The target is ferrous iron transport protein A from Planctomycetota.

Target sequence: MHRRPPPALIDHVHGDKLIALDRVPPGQSVQIARLVGCPEHVRRLEEMGLRPGVVVHVVRHGRPCIVRSGSSRLCFRCSDLLGVLVHNCPVANE

Starting nanobody, numbered sequentially along the chain rather than by an antibody scheme: QVQLQESGGGLVQAGGSLRLSCTASGRTSSLFSMGWFRQAPGKEREFVATVLFIGGVTDYADSVKGRFTISRDNAKNTVYLQMNSLKPEDTAVYYCAADTVGISRLSDDYDYWGQGTQVTVSS

Co-folded model of the target and the binder:
């Protein structure tokens, strides 16, 4: 299928698609676009450093899901990451 | 594999309302988002509305905002498009779309599509 980009919809010029962080292949670095879900859960994720604009590196999925943010390794249940949406445009080398 | 079936299209006078339904079947447990696109004669397919299954977040094209409402029934794997205050320019084939990893306004980003349902709005 040949792609033809329509106008950008979700306030971003790059990577119009947003995907769940738990669906990002391991080994990729991606930028967080937004958090969705109940306010308490969103607030907790933000307190751990998962907020819009932050780049995270996916180390692995499983029990636990492991991501890196800067020098920190963060461990989650994969269900915790369903509400973390990232741009579908992997960030260049870490 | 996911199959999508639209229903609810038809002929309606301007100012009227219609409700479209789209039911997903097959391997639906991994669905992440569903939405609606439409294609009028002589025009390219355009985004209408989408909904995330997590949190119920919705998004709408500017041309339908305030008139159309997308909603879903999690128990039935069904999304609805309530179309109010219909105008002749809303005449199109409406397509249900679904994806397992993300949400987008771009039709190329959706892996699963229905066959379409015709909506015709007369003056």
């Amino acid at each position: 299928m040949h792609r033809r980009p329509p106008p950008a919809l979700i306030d971003h010029v790059h990577g119009d698609k947003l995907i769940a962080l738990d669906r990002v292949p391991p080994g990729q670095s991606v930028q967080i676009a937004r958090l969705v879900g109940c306010p308490e859960h969103v607030r907790r994720l933000e307190e751990m450093g998962l907020r819009p604009g932050v780049v995270v590196h996916v180390v692995r999925h499983g029990r636990p899901c492991i991501v890196r943010s800067g020098s920190s390794r963060l461990c989650f249940r994969c269900s915790d990451l369903l509400g973390v949406l990232v741009h579908n445009c992997p960030v260049a080398n870490e | 594999q996911v199959q999508l079936q639209e229903s609810g299209g038809g002929l309606v006078q301007a100012g009227g309302s219609l409700r479209l339904s789209c039911t997903a079947s097959g391997r639906t447990s991994s669905l992440f988002s569903m939405g609606w696109f439409r294609q009028a004669p002589g025009k390219e397919r355009e985004f209408v509305a989408t909904v995330l299954f997590i949190g119920g977040v919705t998004d709408y094209a500017d041309s339908v905002k305030g008139r159309f409402t997308i909603s879903r029934d999690n128990a039935k794997n069904t999304v609805y498009l309530q179309m109010n205050s219909l105008k002749p320019e809303d005449t199109a084939v409406y397509y249900c779309a679904a994806d397992t990893v993300g949400i987008s306004r771009l039709s190329d980003d959706y892996d699963y599509w229905g066959q379409g349902t015709q909506v015709t709005v007369s003056s």

All structures and effects described here are computer predictions, and none has been confirmed by experiment.

The first mutant was Phe32→Leu/Val101→Thr/Ser107→Gly/Asp108→Gly. In CDR1, Phe32 had rested on the target's Ala20 and Leu85. In CDR3, Val101 had paired its backbone with target Ala20 and leaned on Arg23, Asp108 had grazed target Arg4, and Ser107 had lacked a lasting partner. Predicted binding was greatly reduced, and the starting nanobody remained the working design. The mutant had no reliable placement on the target. Adjacent glycines may have made CDR3 too flexible, but no single replacement could be blamed.

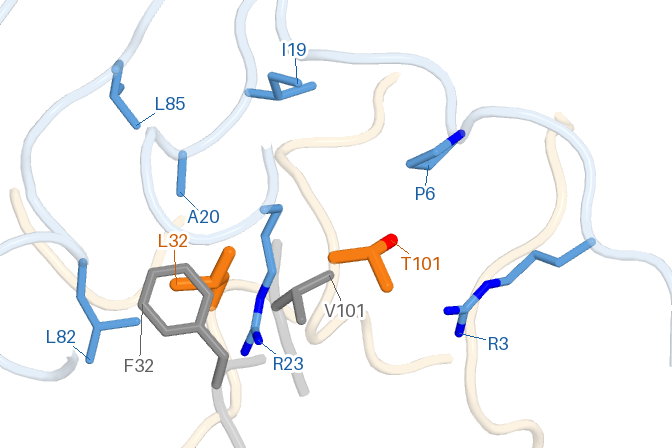
Val101→Thr and Phe32→Leu near target Ala20, Arg23 and Leu85, with old side chains gray, new ones orange and target residues blue. Here and below, any dashes link polar atoms that lie close in one sampled model; some don't hold up in repeat predictions, and the text doesn't count them.

Val57→Met/Val101→Ala/Gly102→Tyr/Asp109→Trp altered CDR2 and CDR3. Val57 had touched target Val36, Val101 had met Ala20 and Arg23, Gly102 had skimmed the target strand from Lys17 to Ile19, and Asp109 had lain against Lys17 with a backbone hydrogen bond to it. The modelled interface deteriorated severely. No dependable complex emerged, perhaps because the new aromatic rings crowded that strand.

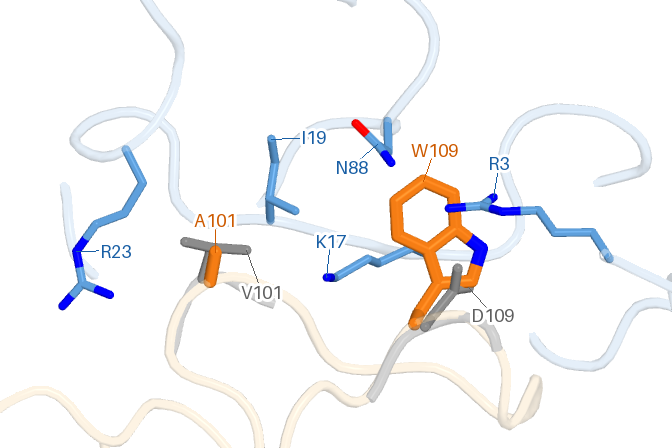
Asp109→Trp and Val101→Ala on the earlier pose, near target Lys17, Ile19 and Arg23.

In Asp59→His/Gly102→Arg, the CDR2 aspartate had made no consistent contact, and the glycine had only brushed target Lys17, Leu18 and Ile19. The pair was predicted to be very harmful. The binding mode became uncertain. Gly102 sat between residues whose backbones paired with the target, so a long, positive side chain beside Lys17 was the likelier cause, though it was not tested alone.

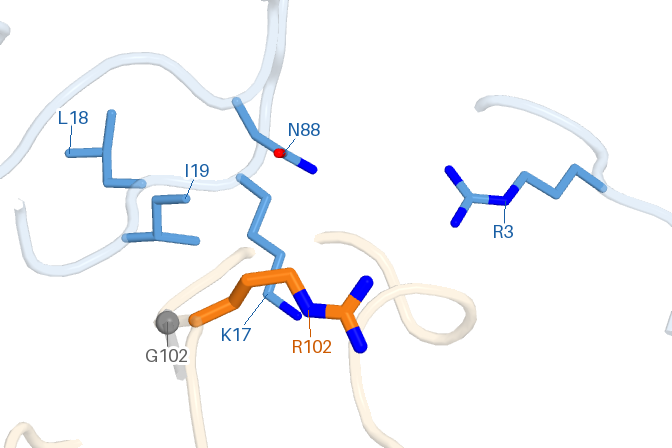
Gly102→Arg on the earlier pose, beside target Lys17, Leu18 and Ile19.

Val101→Thr was then made by itself, at the residue that bonded to the backbone of target Ala20 and lay against Arg23. Predicted binding was essentially unchanged, and the replacement was not kept. Threonine, shaped like valine but bearing a hydroxyl, preserved the backbone pairing and added a hydrogen bond to target Lys17. However, the pose shifted and its contact with Arg23 disappeared, so gain and loss may have cancelled.

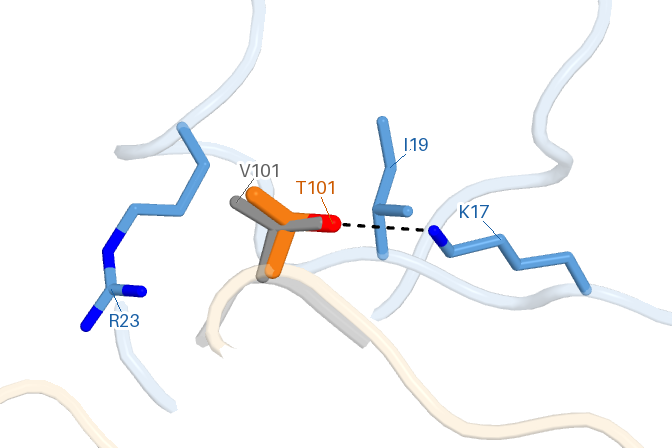
Val101→Thr among target Lys17, Ile19 and Arg23.

Ser30→Ala/Leu52→Arg/Asp99→Glu/Thr100→Gly involved all three binding loops. Ser30 had been at the fringe of target Arg23, Leu52 had covered Val36, Asp99 had formed a salt bridge with Lys17, and Thr100 had made a backbone hydrogen bond to Arg23. This mutant was predicted to bind far worse. Its position on the target was unresolved. Arginine would put a charge on a hydrophobic patch and glutamate would alter the reach of the salt bridge, either of which could have contributed.

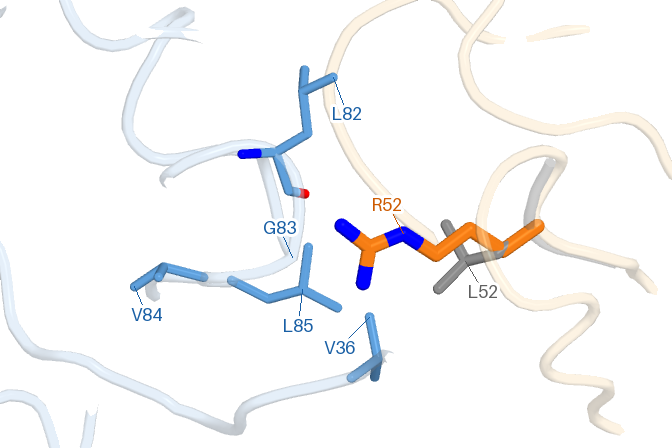
Leu52→Arg on the earlier pose, facing target Val36, Leu82 and Leu85.

Phe32→Asp exchanged the CDR1 ring that had rested on target Ala20 and Leu85 for a short acid. It was predicted to be harmful. No trustworthy pose remained. A carboxylate is costly to remove from water, and these nonpolar target residues probably offered nothing in return, even with Arg23 nearby.

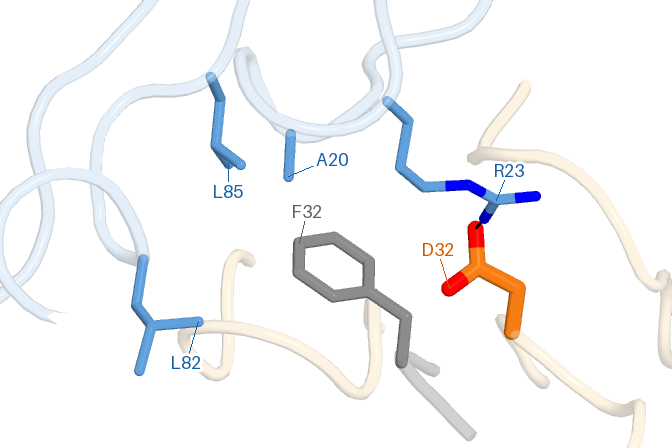
Phe32→Asp near target Ala20, Arg23, Leu82 and Leu85.

Next came Val57→Ile/Val101→Phe/Ile103→Phe/Ser107→Gly. Val57 had contacted target Val36, Val101 and Ile103 had paired with the backbones of Ala20 and Leu18, and Ser107 had been free of steady contacts. The modelled interface deteriorated. The mutant could not be placed with confidence. Valine and isoleucine favor an extended backbone, and substituting bulky rings may have disturbed the fit along the target strand.

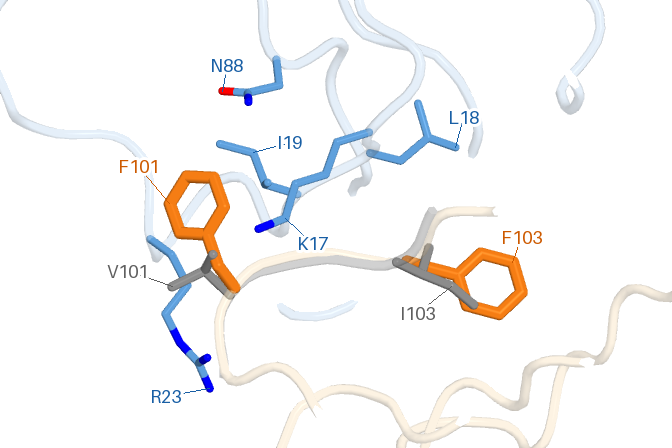
Val101→Phe and Ile103→Phe on the earlier pose, along target Lys17, Leu18, Ile19 and Arg23.

Asp99→Gly/Asp109→Ile removed the CDR3 acids around target Lys17, which Asp99 had held by a salt bridge and Asp109 by packing and a backbone hydrogen bond. Predicted binding was reduced. No convincing arrangement was found, consistent with the lysine needing a negative partner, although the two replacements were not separated.

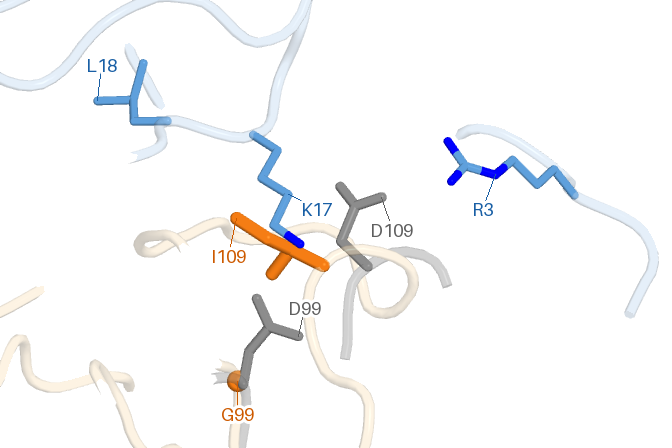
Asp109→Ile and Asp99→Gly on the earlier pose, near target Lys17 and Leu18.

Phe32→Leu/Ile54→Thr changed the CDR1 residue on target Ala20 and Leu85 and the CDR2 residue on target Leu82. The modelled interface improved, and this mutant became the working design. Leu32 now lay against Arg23 and Leu82, while Thr54 reached both Val36 and Leu82. The nanobody's Leu52 moved from Val36 to Leu85, and its Ser30 gained a backbone hydrogen bond to Arg23. The smaller side chains seemingly let both loops settle differently, with the credit belonging to the pair. Since Leu32 had also been in the first mutant, that loss evidently depended on the accompanying replacements.

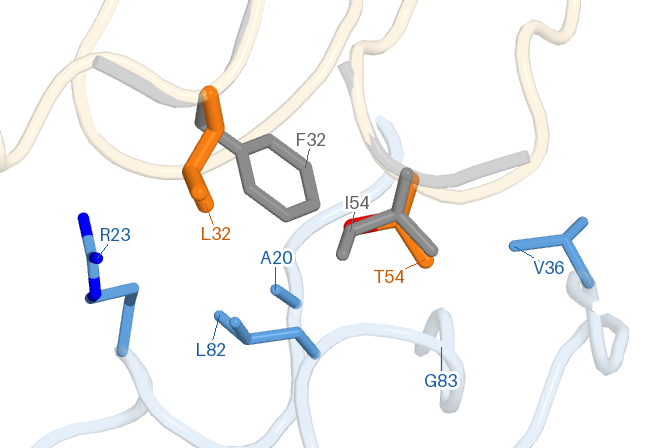
Phe32→Leu and Ile54→Thr near target Ala20, Arg23, Val36 and Leu82, with the old binder laid onto the new pose.

Val101→Thr was made again in this background, where the valine still paired with target Ala20 and touched Arg23. It was predicted to be helpful and was carried forward. Thr101 formed the hydrogen bond to target Lys17 while keeping both the backbone pairing and the Arg23 contact. The reseated CDR1 and CDR2 may have allowed the extra bond without the earlier trade-off, suggesting that a neutral replacement can merit another try once its surroundings change.

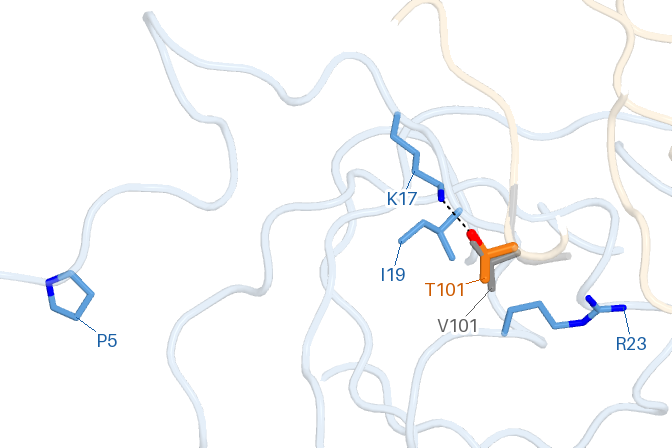
Val101→Thr with target Lys17, Ile19 and Arg23.

Ser104→Glu replaced a small CDR3 residue that had nestled against target Lys17. Predicted binding was sharply reduced. Although an acid beside a lysine might look attractive, the mutant had no well-defined pose. Glutamate may have been too large for the space, or been repelled by target Asp16 and the nanobody's own aspartates around Lys17.

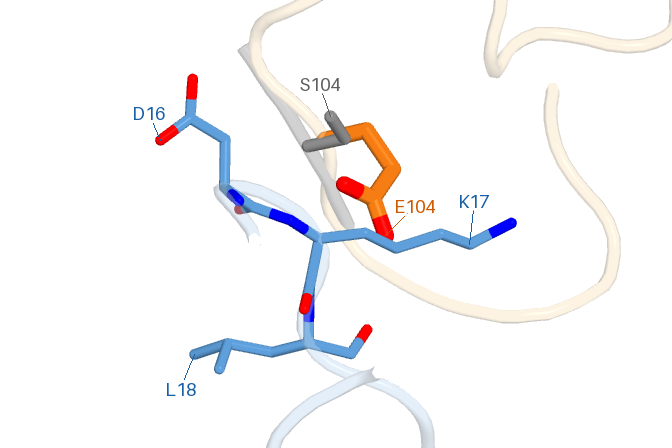
Ser104→Glu on the earlier pose, beside target Asp16, Lys17 and Leu18.

Of the residues changed in Ser30→Asn/Leu31→Ile/Leu106→Arg/Ser107→Ala, only Ser30 had engaged the target steadily, through its backbone hydrogen bond to Arg23. The mutant was predicted to bind better, and all four replacements entered the working design. Asn30 kept that bond, Ile31 and Ala107 made no lasting contact, and Arg106 came to rest against target Asp16. A positive side chain beside this acid was a plausible source of the gain, but no salt bridge was seen and the replacement was not isolated.

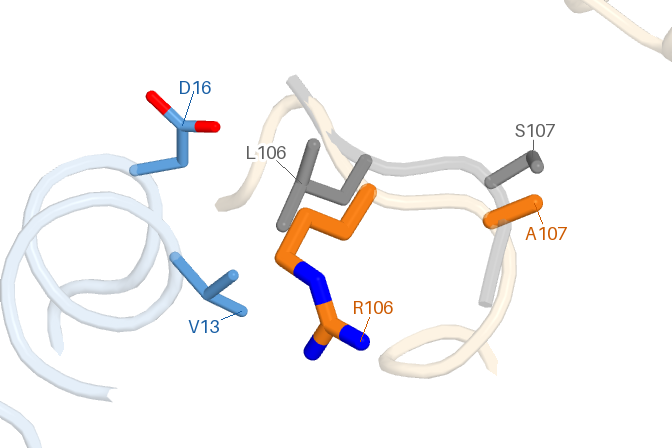
Leu106→Arg and Ser107→Ala near target Val13 and Asp16.

Asn30→Ser/Leu32→Phe/Leu52→Ile/Arg106→Pro restored two starting residues and introduced two new ones. Asn30 had bonded to target Arg23, Leu32 had touched Arg23 and Leu82, Leu52 had covered Leu85, and Arg106 had met Asp16. The combination was predicted to be strongly harmful. No reliable complex was obtained. The ring may no longer have fitted the rearranged patch, and proline both removed the positive charge and constrained the CDR3 backbone.

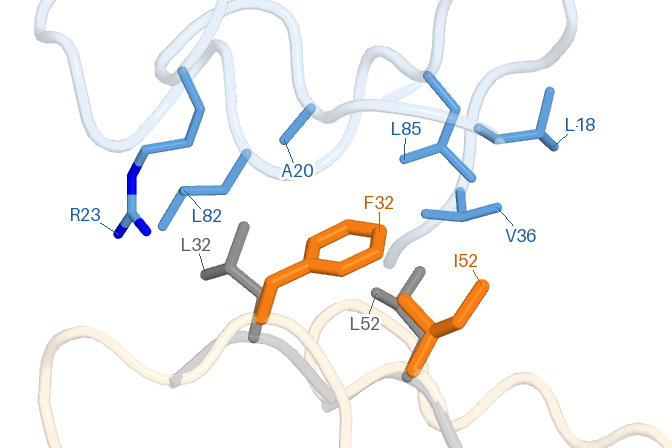
Leu32→Phe and Leu52→Ile on the earlier pose, near target Arg23, Val36, Leu82 and Leu85.

In Leu52→Arg/Gly55→Leu/Val57→Glu/Thr101→Leu, the three CDR2 residues had respectively lain on target Leu85, grazed Gly37 and lain on Val36. Thr101 had engaged target Lys17, Ala20 and Arg23. The modelled interface deteriorated greatly. The mutant lacked a credible pose, plausibly because charges now faced a hydrophobic surface and position 101 had lost its hydroxyl. Both mutants carrying Arg52 fared badly, though each had other replacements too.

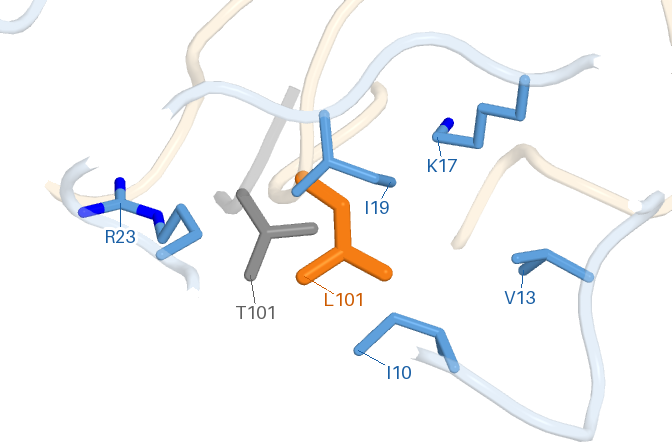
Thr101→Leu near target Lys17, Ile19 and Arg23.

Thr101→Tyr put a larger hydroxyl-bearing residue where threonine had bonded to target Lys17 and Ala20 and leaned on Arg23. It was predicted to bind worse. Tyrosine retained the Ala20 pairing and the Arg23 contact but lost the hydrogen bond to Lys17. Its hydroxyl, at the far end of a rigid ring, was probably too distant from the backbone to take over threonine's role.

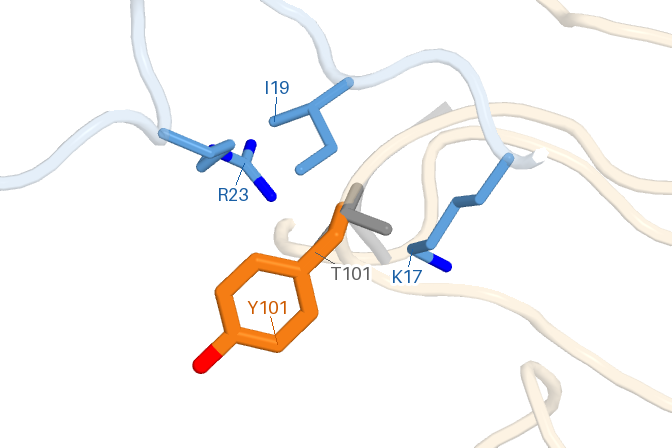
Thr101→Tyr among target Lys17, Ile19 and Arg23.

Asn30→Ser/Leu52→Val/Thr54→Ile/Val57→Ile changed the residue bonded to target Arg23, along with the CDR2 side chains on Leu85, on Val36 and Leu82, and on Val36, respectively. Predicted binding was much reduced. Ile54 kept the same partners, Ile57 added target Arg34, and the nanobody's Ile103 gained packing on Leu18. However, Val52 left Leu85 and merely brushed Val36, Ser30 lost the bond to Arg23, and Thr101 no longer rested on that arginine. The weaker hold on Leu85 and Arg23 apparently outweighed the new contacts.

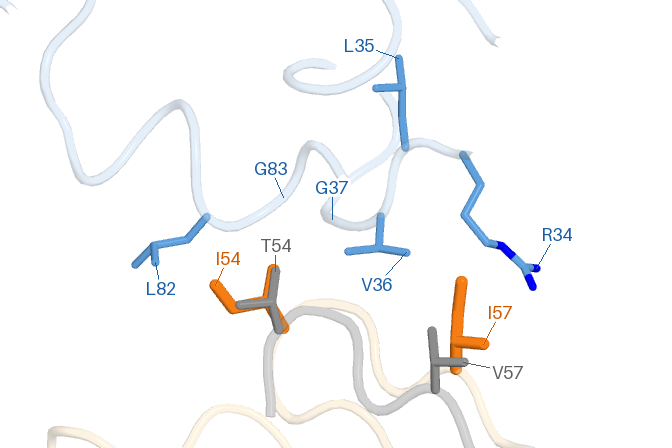
Thr54→Ile and Val57→Ile near target Arg34, Val36 and Leu82.

Ile103→Phe enlarged the CDR3 residue whose backbone paired with target Leu18. The replacement was predicted to be harmful. Phenylalanine kept the same pairing, so the contacts did not explain the loss. Isoleucine's stronger preference for a strand conformation may have mattered.

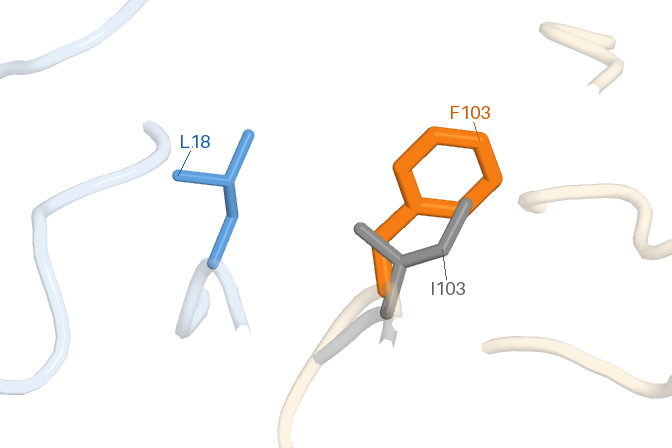
Ile103→Phe beside target Leu18.

Thr100→Pro/Thr101→Glu altered neighbors in CDR3. Thr100 had made a backbone hydrogen bond to target Arg23, and Thr101 had bonded to Lys17 and Ala20 while touching Arg23. The modelled interface deteriorated. Pro100 kept its bond, and Glu101 kept the Ala20 pairing and formed a salt bridge with Lys17, but it gave up the packing on Arg23. That loss, or strain from the proline, may have cost more than the salt bridge supplied.

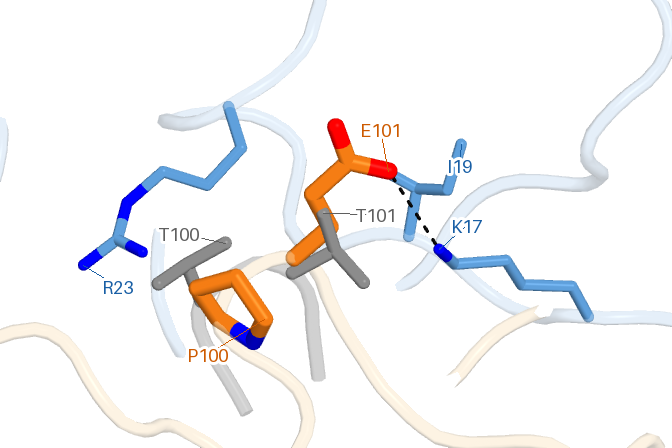
Thr101→Glu and Thr100→Pro near target Lys17, Ile19 and Arg23.

The best design overall carried Ser30→Asn/Leu31→Ile/Phe32→Leu/Ile54→Thr/Val101→Thr/Leu106→Arg/Ser107→Ala. It was predicted to bind far better than the starting nanobody, although its modelled interface was only moderately certain.

Final sequence: QVQLQESGGGLVQAGGSLRLSCTASGRTSNILSMGWFRQAPGKEREFVATVLFTGGVTDYADSVKGRFTISRDNAKNTVYLQMNSLKPEDTAVYYCAADTTGISRRADDYDYWGQGTQVTVSS

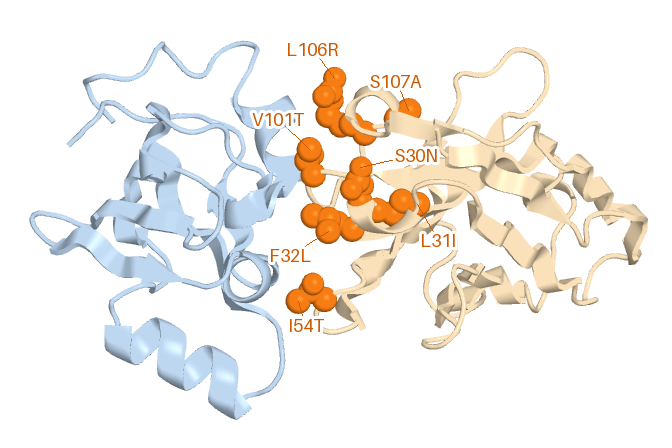
The whole final complex, with the target pale blue, the nanobody pale orange and side chains that differ from the start as orange spheres.

The predictions favored a CDR3 running along the target's Lys17 to Ala20 strand, with binder positions 101 and 103 pairing backbone to backbone. Threonine suited position 101, where it could both bond to Lys17 and rest on Arg23, and isoleucine was preferred to phenylalanine at 103. Target Lys17 was best served by keeping the Asp99 salt bridge, with Asp109 and a small Ser104 alongside. Target Arg23 took hydrogen bonds from the backbone at binder positions 30 and 100, while Arg105 and Arg106 lay against the acidic Asp16. On the hydrophobic patch of target Val36, Leu82 and Leu85, the favored binder residues were of modest size and uncharged: leucine at 32 and 52, threonine at 54 and valine at 57.

The clearest things to avoid, each predicted to be harmful alone, were aspartate at 32, tyrosine at 101, phenylalanine at 103 and glutamate at 104. Combined replacements argued more tentatively against charges at 52 and 57, bulk at Gly102, removal of the acids around target Lys17, and any new contact gained at the expense of Arg23 or Leu85.